# Swapping side chains on a minibinder for ferredoxin:thioredoxin reductase

The target is a ferredoxin:thioredoxin reductase from the Asgard group of archaea, possibly a single domain of it. The site combines a helical face, rich in charged residues, with neighbouring loops and the end of the chain.

Target sequence: MKEKTAEDVSKYVKQVADKRGWILHPNDDGTLDMLVDGLKDYYNRVGYFNCPCRDSYEDMKFDRDIMCPCDYAQPDIDEFGRCYCALFLDPDFDFKVEIEMIPERRPEEKW

Starting binder, a helical minibinder of 70 residues: NRREREVKHIHRMVIGHVATALHDMGIKLSRKQIRRLTRKVAEKFLDAGLVTARHFNDKAITARLVREAL

The two are predicted to dock like this:
């Protein structure tokens, strides 16, 4: 397995956002860089883009729903304007609103 | 109670970062041990007022709070 760089991961998440019609979190305070770094660390550890906010089983069979973009991203964006870790946003997201804690949509039995 | 809900939310937001920090430190814990440690870490995030996406995704904050909770 070849390790990915932050640049590789930045390109990946941009491609995902463009394909899905989402935008990425701004980087004014370094948040996007931190999210990218978290995905990179997980990929280089487990071989797939595990959600940075969620623990990994280190077995893709059990983590398929939280591989970025996770199964919960679109419903969370539809309801709250952002995904769970804030990486992906609705294009019309109002950045003047403080980010509230989004409830976990992942079923308890998977966690 | 409100504190319990807030700690639970933070716990779920940061457990992946805690696991990653432990891995980077070379510390092997079970999933159950990681959950218990992360509760302590989540309480530290809350008590310090570090409650935004910016804070939860900050690797340096997580590493510091993990070291304090160990």
């Amino acid at each position: 397995m070849k390790e990915k760089t932050a640049e590789d991961v930045s390109k990946y998440v941009k491609q995902v956002a463009d394909k899905r019609g989402w935008i990425l979190h701004p980087n004014d305070d370094g948040t996007l860089d931190m999210l990218v770094d978290g995905l990179k660390d997980y990929y280089n550890r487990v071989g797939y883009f595990n959600c940075p906010c969620r623990d990994s089983y280190e077995d893709m069979k059990f983590d398929r729903d939280i591989m970025c973009p996770c199964d919960y991203a679109q419903p969370d964006i539809d309801e709250f304007g952002r995904c769970y870790c804030a990486l992906f946003l609705d294009p019309d997201f109002d950045f003047k609103v403080e980010i509230e804690m989004i409830p976990e949509r992942r079923p308890e039995e998977k966690w | 109670n409100r504190r319990e809900r807030e700690v639970k939310h933070i716990h779920r937001m940061v457990i992946g970062h805690v696991a990653t920090a432990l891995h980077d430190m070379g510390i092997k814990l079970s999933r159950k041990q990681i959950r218990r440690l992360t509760r302590k870490v989540a309480e530290k995030f809350l008590d310090a007022g570090l409650v935004t996406a910016r804070h939860f995704n900050d690797k340096a904050i997580t590493a510091r709070l993990v070291r304090e909770a160990l």

All structures here are computer models, and every effect on binding is predicted from them, not measured. Each mutant is compared with the parent, the best design up to that point.

## K8E

Binder K8, in helix 1, only grazes target E108. Reversing its charge is predicted to leave binding about level, so the parent stays. E8 finds no steady partner, and the salt bridge from binder R12 to target E108 disappears, which suggests that this bridge matters little.

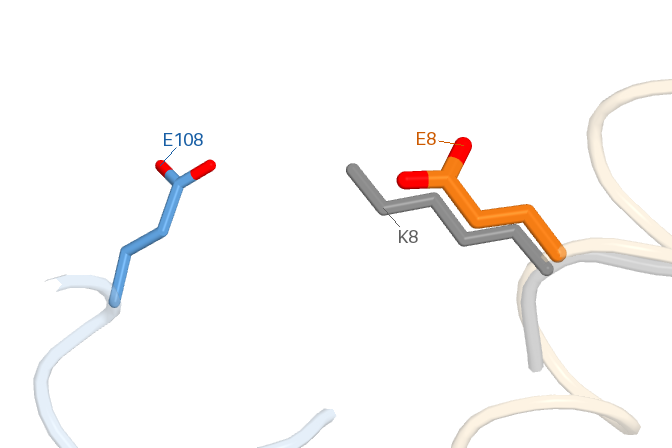
K8E beside target E108, with the old side chain gray, the new one orange and target residues blue. In every panel, a dashed line is a polar contact in that particular model; the discussion ignores those that don't recur across predictions.

## R12Q, M13I and G16D

In binder helix 1, R12 hydrogen-bonds to target Y84 through backbone, lies against E104 and W111, and pairs with E108. Binder M13 touches target Y84, and binder G16 shares a backbone hydrogen bond with target C53. The mutant is a large predicted loss, with no reliable placement on the target. Aspartate may not fit where glycine lets the backbones meet, but no swap can be singled out.

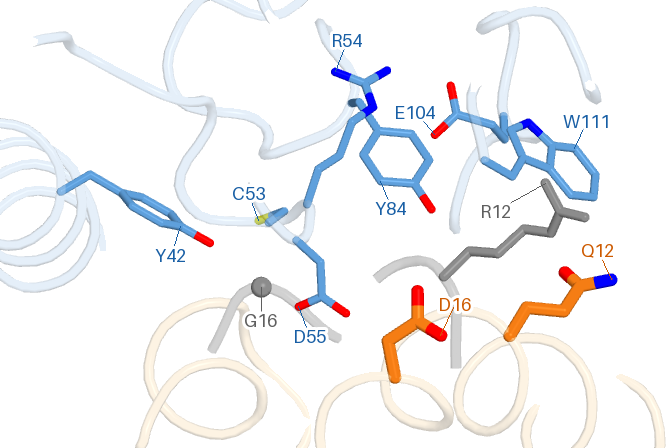
R12Q and G16D with target Y42, C53, R54, D55, Y84, E104 and W111.

## D24Y

Binder D24, in helix 1, sits near the like charge of target D41. Tyrosine is predicted to impair binding. Y24 rests against D41, but binder R12 loses target E104, E108 and W111. Disturbance elsewhere may outweigh the relief from repulsion.

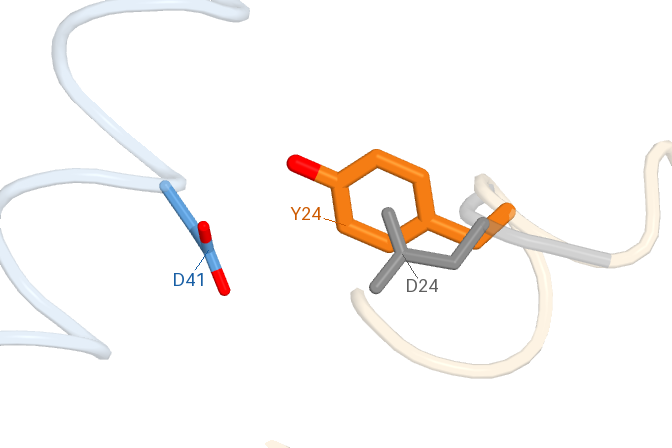
D24Y next to target D41.

## I10V, R12H and R35I

Binder I10 has no steady partner, R12 reaches target Y84, E104, E108 and W111, and binder R35, in helix 2, hydrogen-bonds to the W111 backbone. Together the swaps are predicted to diminish binding. V10 touches target M101, H12 keeps arginine's contacts except the salt bridge, and I35 loses its hold. Either lost arginine could contribute.

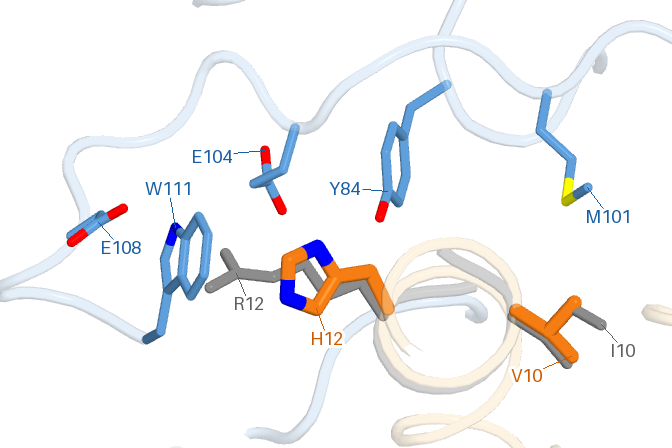
R12H and I10V with target Y84, M101, E104, E108 and W111.

## R12A

This swap alone trims the binder arginine that spans target Y84, E104, E108 and W111. The result is a predicted loss. A12 merely brushes target C53 and Y84, so the position probably needs a long side chain to reach across these loops.

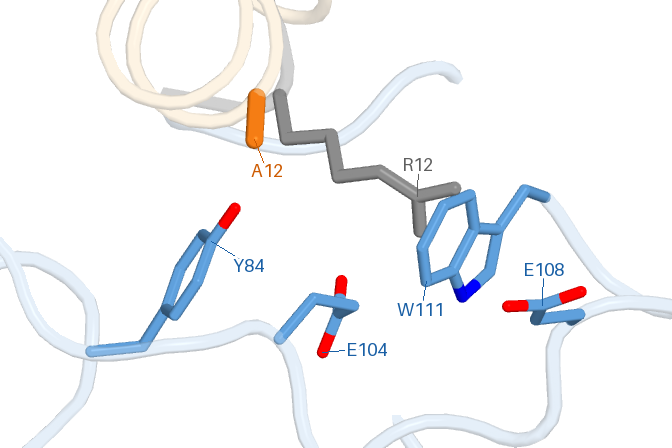
R12A among target Y84, E104, E108 and W111.

## K59R

Binder K59, in helix 4, forms salt bridges with target D37 and D41. Arginine is predicted to impair binding. It keeps both bridges, and the contacts do not explain the drop.

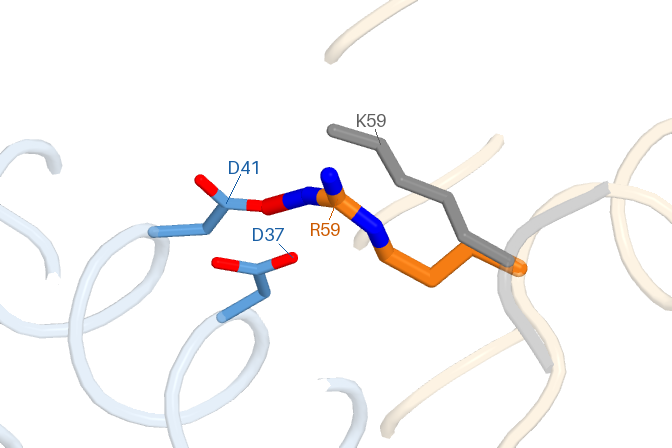
K59R facing target D37 and D41.

## K8E, H11G and A19S

In binder helix 1, K8 grazes target E108, H11 has no steady partner, and A19 lightly touches target Y42, R45 and D55. The combination is predicted to boost binding greatly and becomes the parent.

E8 and G11 make no lasting contact, while S19 hydrogen-bonds to target D55, and binder M13 and F56 gain target M101. A small hydroxyl plausibly suits this polar spot. K8E was neutral alone, but the credit cannot be assigned to any one swap.

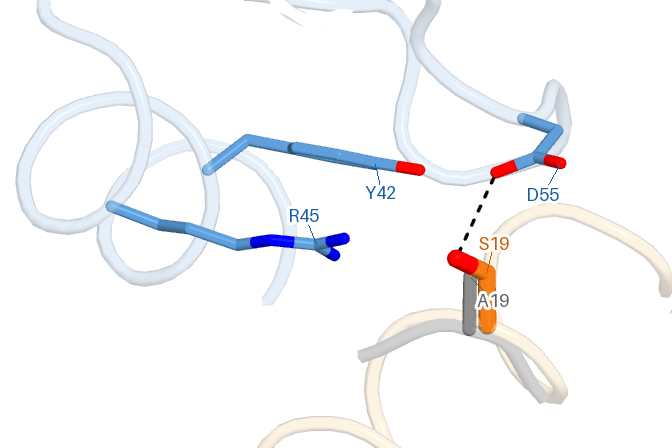
A19S with target Y42, R45 and D55.

## T20I

Binder T20, in helix 1, makes only glancing contact with target D41, Y42 and R45. Isoleucine brings a large predicted loss. I20 presses against D41 and Y42, while the backbone bond from binder G16 to target C53 goes, as do the M101 contacts of binder M13 and F56. The extra bulk may lever the helix out of its seat.

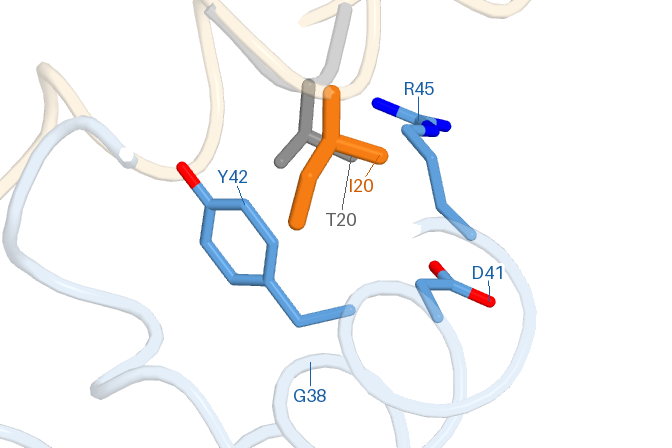
T20I with target G38, D41, Y42 and R45.

## I10K

In this parent, binder I10 leans on target M101. Lysine is predicted to diminish binding sharply. K10 still touches M101, so the contacts reveal little, though a charge may be a poor neighbour for nonpolar methionine.

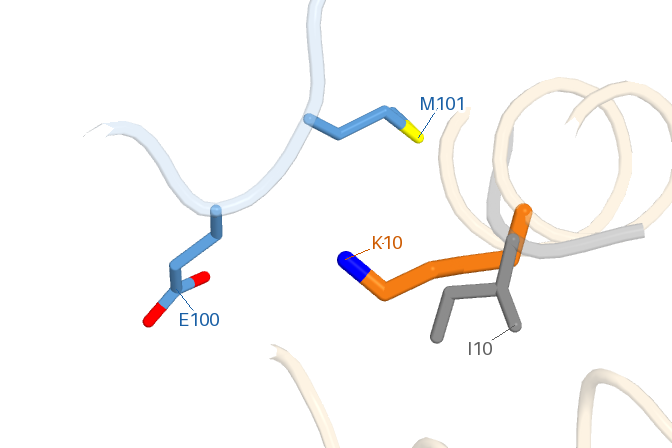
I10K near target E100 and M101.

## I15A

Binder I15, in helix 1, lies against target R54 and D55. Shortening it is predicted to impair binding severely. A15 makes a backbone hydrogen bond with target C53 and touches W111, but gives up R54 and D55. Isoleucine's bulk is probably needed to cover that loop.

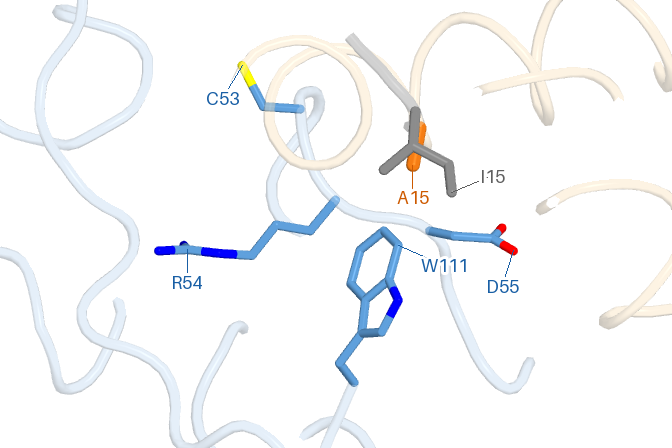
I15A with target C53, R54, D55 and W111.

## H23Q

Binder H23, in helix 1, rests on target R45. Predicted binding hardly moves with glutamine, and the parent stays. Q23 makes the same contact, suggesting that the ring is dispensable.

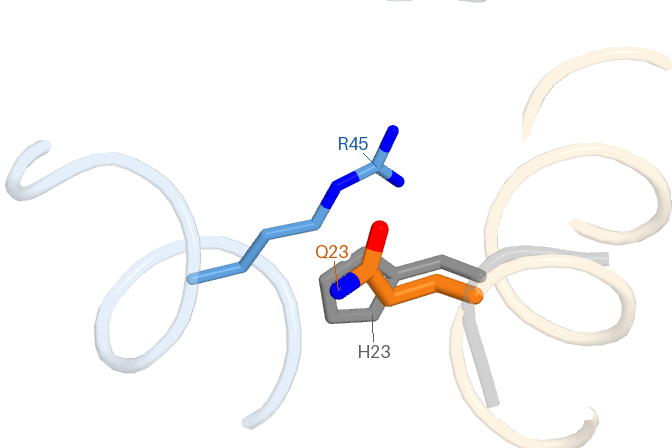
H23Q beside target R45.

## H17F

Binder H17, in helix 1, touches target P52 and C53 and shares a backbone hydrogen bond with P52. Phenylalanine is predicted to improve binding, and this mutant becomes the parent. F17 keeps those contacts, while binder T20 settles against target D41 and binder R31 hydrogen-bonds to the target K110 backbone. A nonpolar ring likely suits proline and cysteine better than polar histidine does.

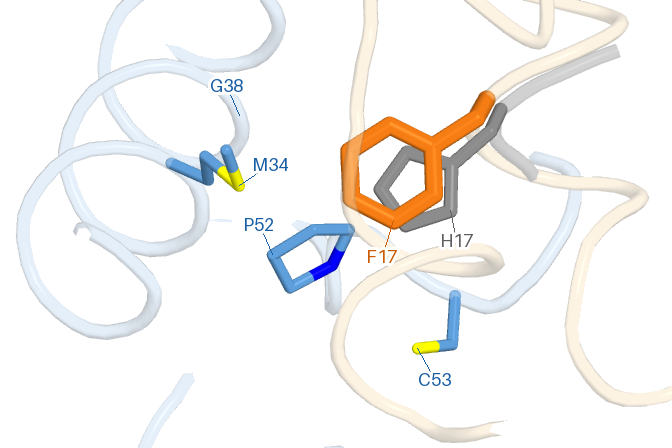
H17F with target M34, G38, P52 and C53.

## F56Y

Binder F56, in helix 3, contacts target M101. Adding a hydroxyl makes no clear difference to predicted binding, and the swap is not kept. Y56 retains the contact, presumably through the same ring.

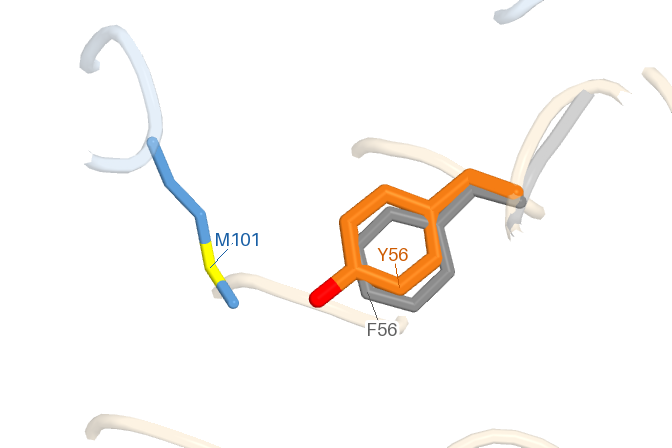
F56Y next to target M101.

## H9K, I34H and D58F

Binder H9, in helix 1, touches target M101 and hydrogen-bonds to the I102 backbone. Binder I34, in helix 2, skims target D55, and binder loop residue D58 meets target M34. A large predicted loss follows, and the mutant has no dependable bound position. Lysine beside M101 would echo I10K, but the other swaps may be responsible.

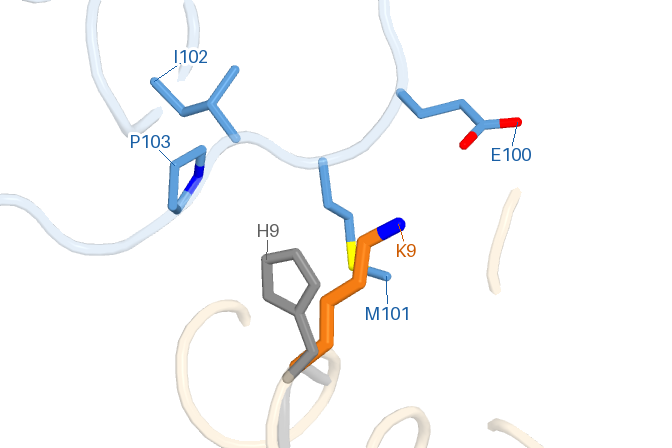
H9K, laid onto the parent's pose, with target E100, M101, I102 and P103.

## D58Y

Binder D58, which lies against target M34, now changes alone. Tyrosine is predicted to be roughly neutral, so the parent stays. Y58 keeps M34 as the binder shifts: E8 gains target M101, I10 loses it, and H9 drops its bond to target I102. These exchanges may cancel out.

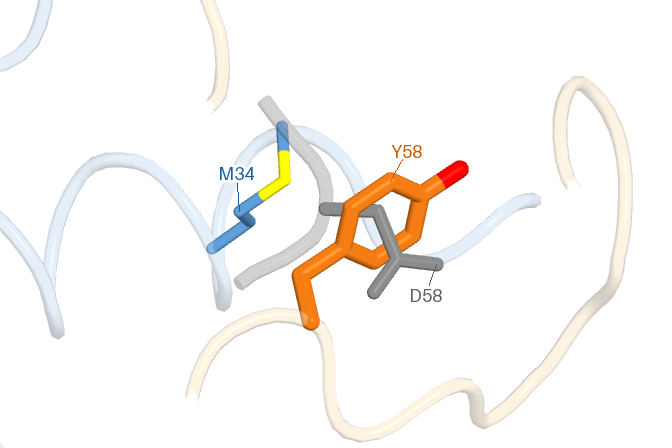
D58Y beside target M34.

## M13V, G16Y and R31V

Binder M13 touches target Y84 and M101, and binder G16 bonds to the target C53 backbone. Binder R31, in helix 2, pairs with target D55, hydrogen-bonds to the S56 and K110 backbones, and lies along Y57, near the like charge of R106. The swaps are predicted to diminish binding drastically, leaving no credible docked arrangement. Crowding at position 16 and loss of the arginine are both plausible causes, and M13V cannot be excluded.

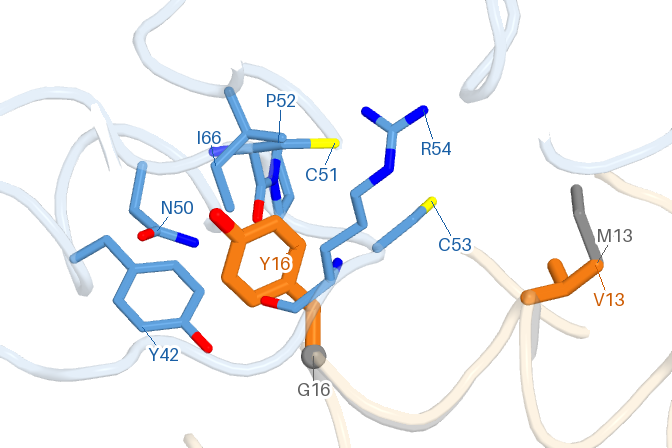
G16Y and M13V, laid onto the parent's pose, with target Y42, N50, C51, P52, C53, R54 and I66.

## H9F

Binder H9 rests on target M101 and hydrogen-bonds to the I102 backbone. Phenylalanine gives a large predicted gain and is carried into the parent. F9 keeps M101 and gives up the hydrogen bond. The binder shifts, bringing E8 onto M101 and R12 against target Y84, while R12 loses its bridge to E108.

D58Y produced similar rearrangements without a gain. The likelier explanation is therefore the nonpolar ring itself, a good partner for methionine.

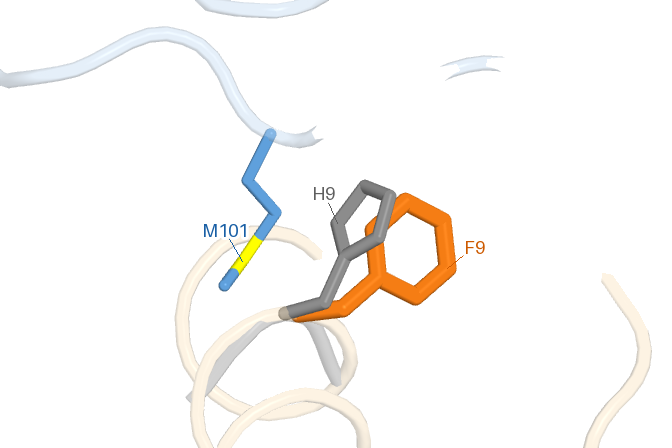
H9F at target M101, with the old binder laid onto the new pose.

## K59R on the current parent

Binder K59 now forms a salt bridge with target D41 only. This time arginine leaves predicted binding essentially unchanged, and lysine stays. R59 keeps the bridge but sits near positively charged target K40. The earlier loss from this swap suggests that its effect depends on the surrounding design.

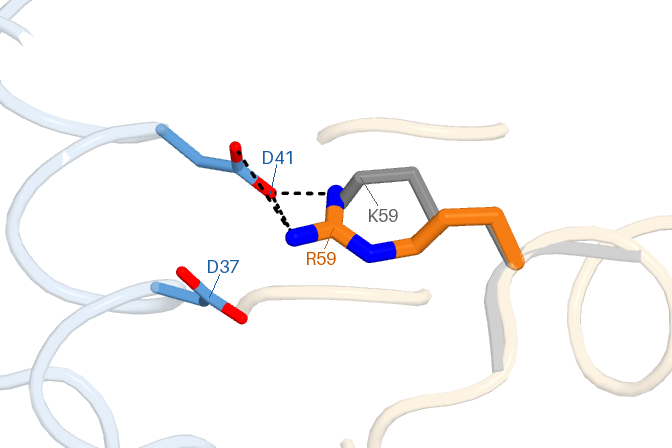
K59R with target D37 and D41.

## What this target wants

The best design carries K8E, H9F, H11G, H17F and A19S. It is predicted to bind far better than the start, with a confidently modelled interface.

Final sequence: NRREREVEFIGRMVIGFVSTALHDMGIKLSRKQIRRLTRKVAEKFLDAGLVTARHFNDKAITARLVREAL

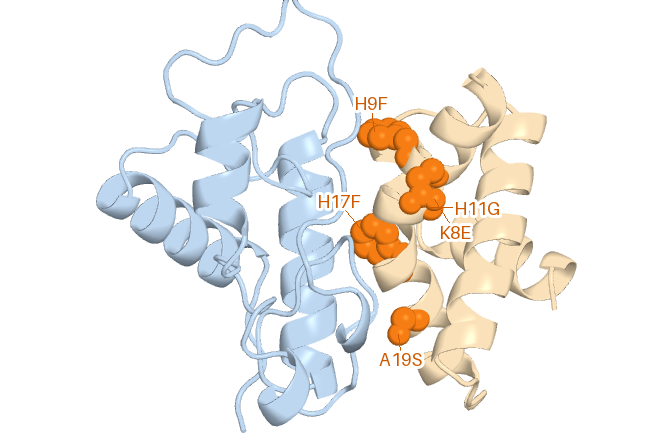
The final complex, with the target pale blue, the binder pale orange and side chains that differ from the start as orange spheres.

The predictions favor an interface carried mainly by binder helix 1, with nonpolar rings at positions 9 and 17. In the final model F9 meets target M101, and F17 lies against target M34 and G38. Binder position 12 is best served by a long arginine reaching target Y84, M101 and I102, and position 15 by a bulky isoleucine over target C53, R54 and D55.

Small residues appear to suit binder positions 16, 19 and 20, although the evidence for G16 and S19 comes only from combined swaps. S19 ends up hydrogen-bonded to target R45. Positive side chains meet the target's acids, with binder R31 at D55 and K59 at D41, though R31 was never changed alone. Binder positions 23, 56 and 58 tolerate the single swaps tried.

The predictions argue against trimming binder R12 or I15, and against lysine at 10, isoleucine at 20 or tyrosine at 24. They also warrant caution with any side chain at 16, where the binder closely approaches the target backbone.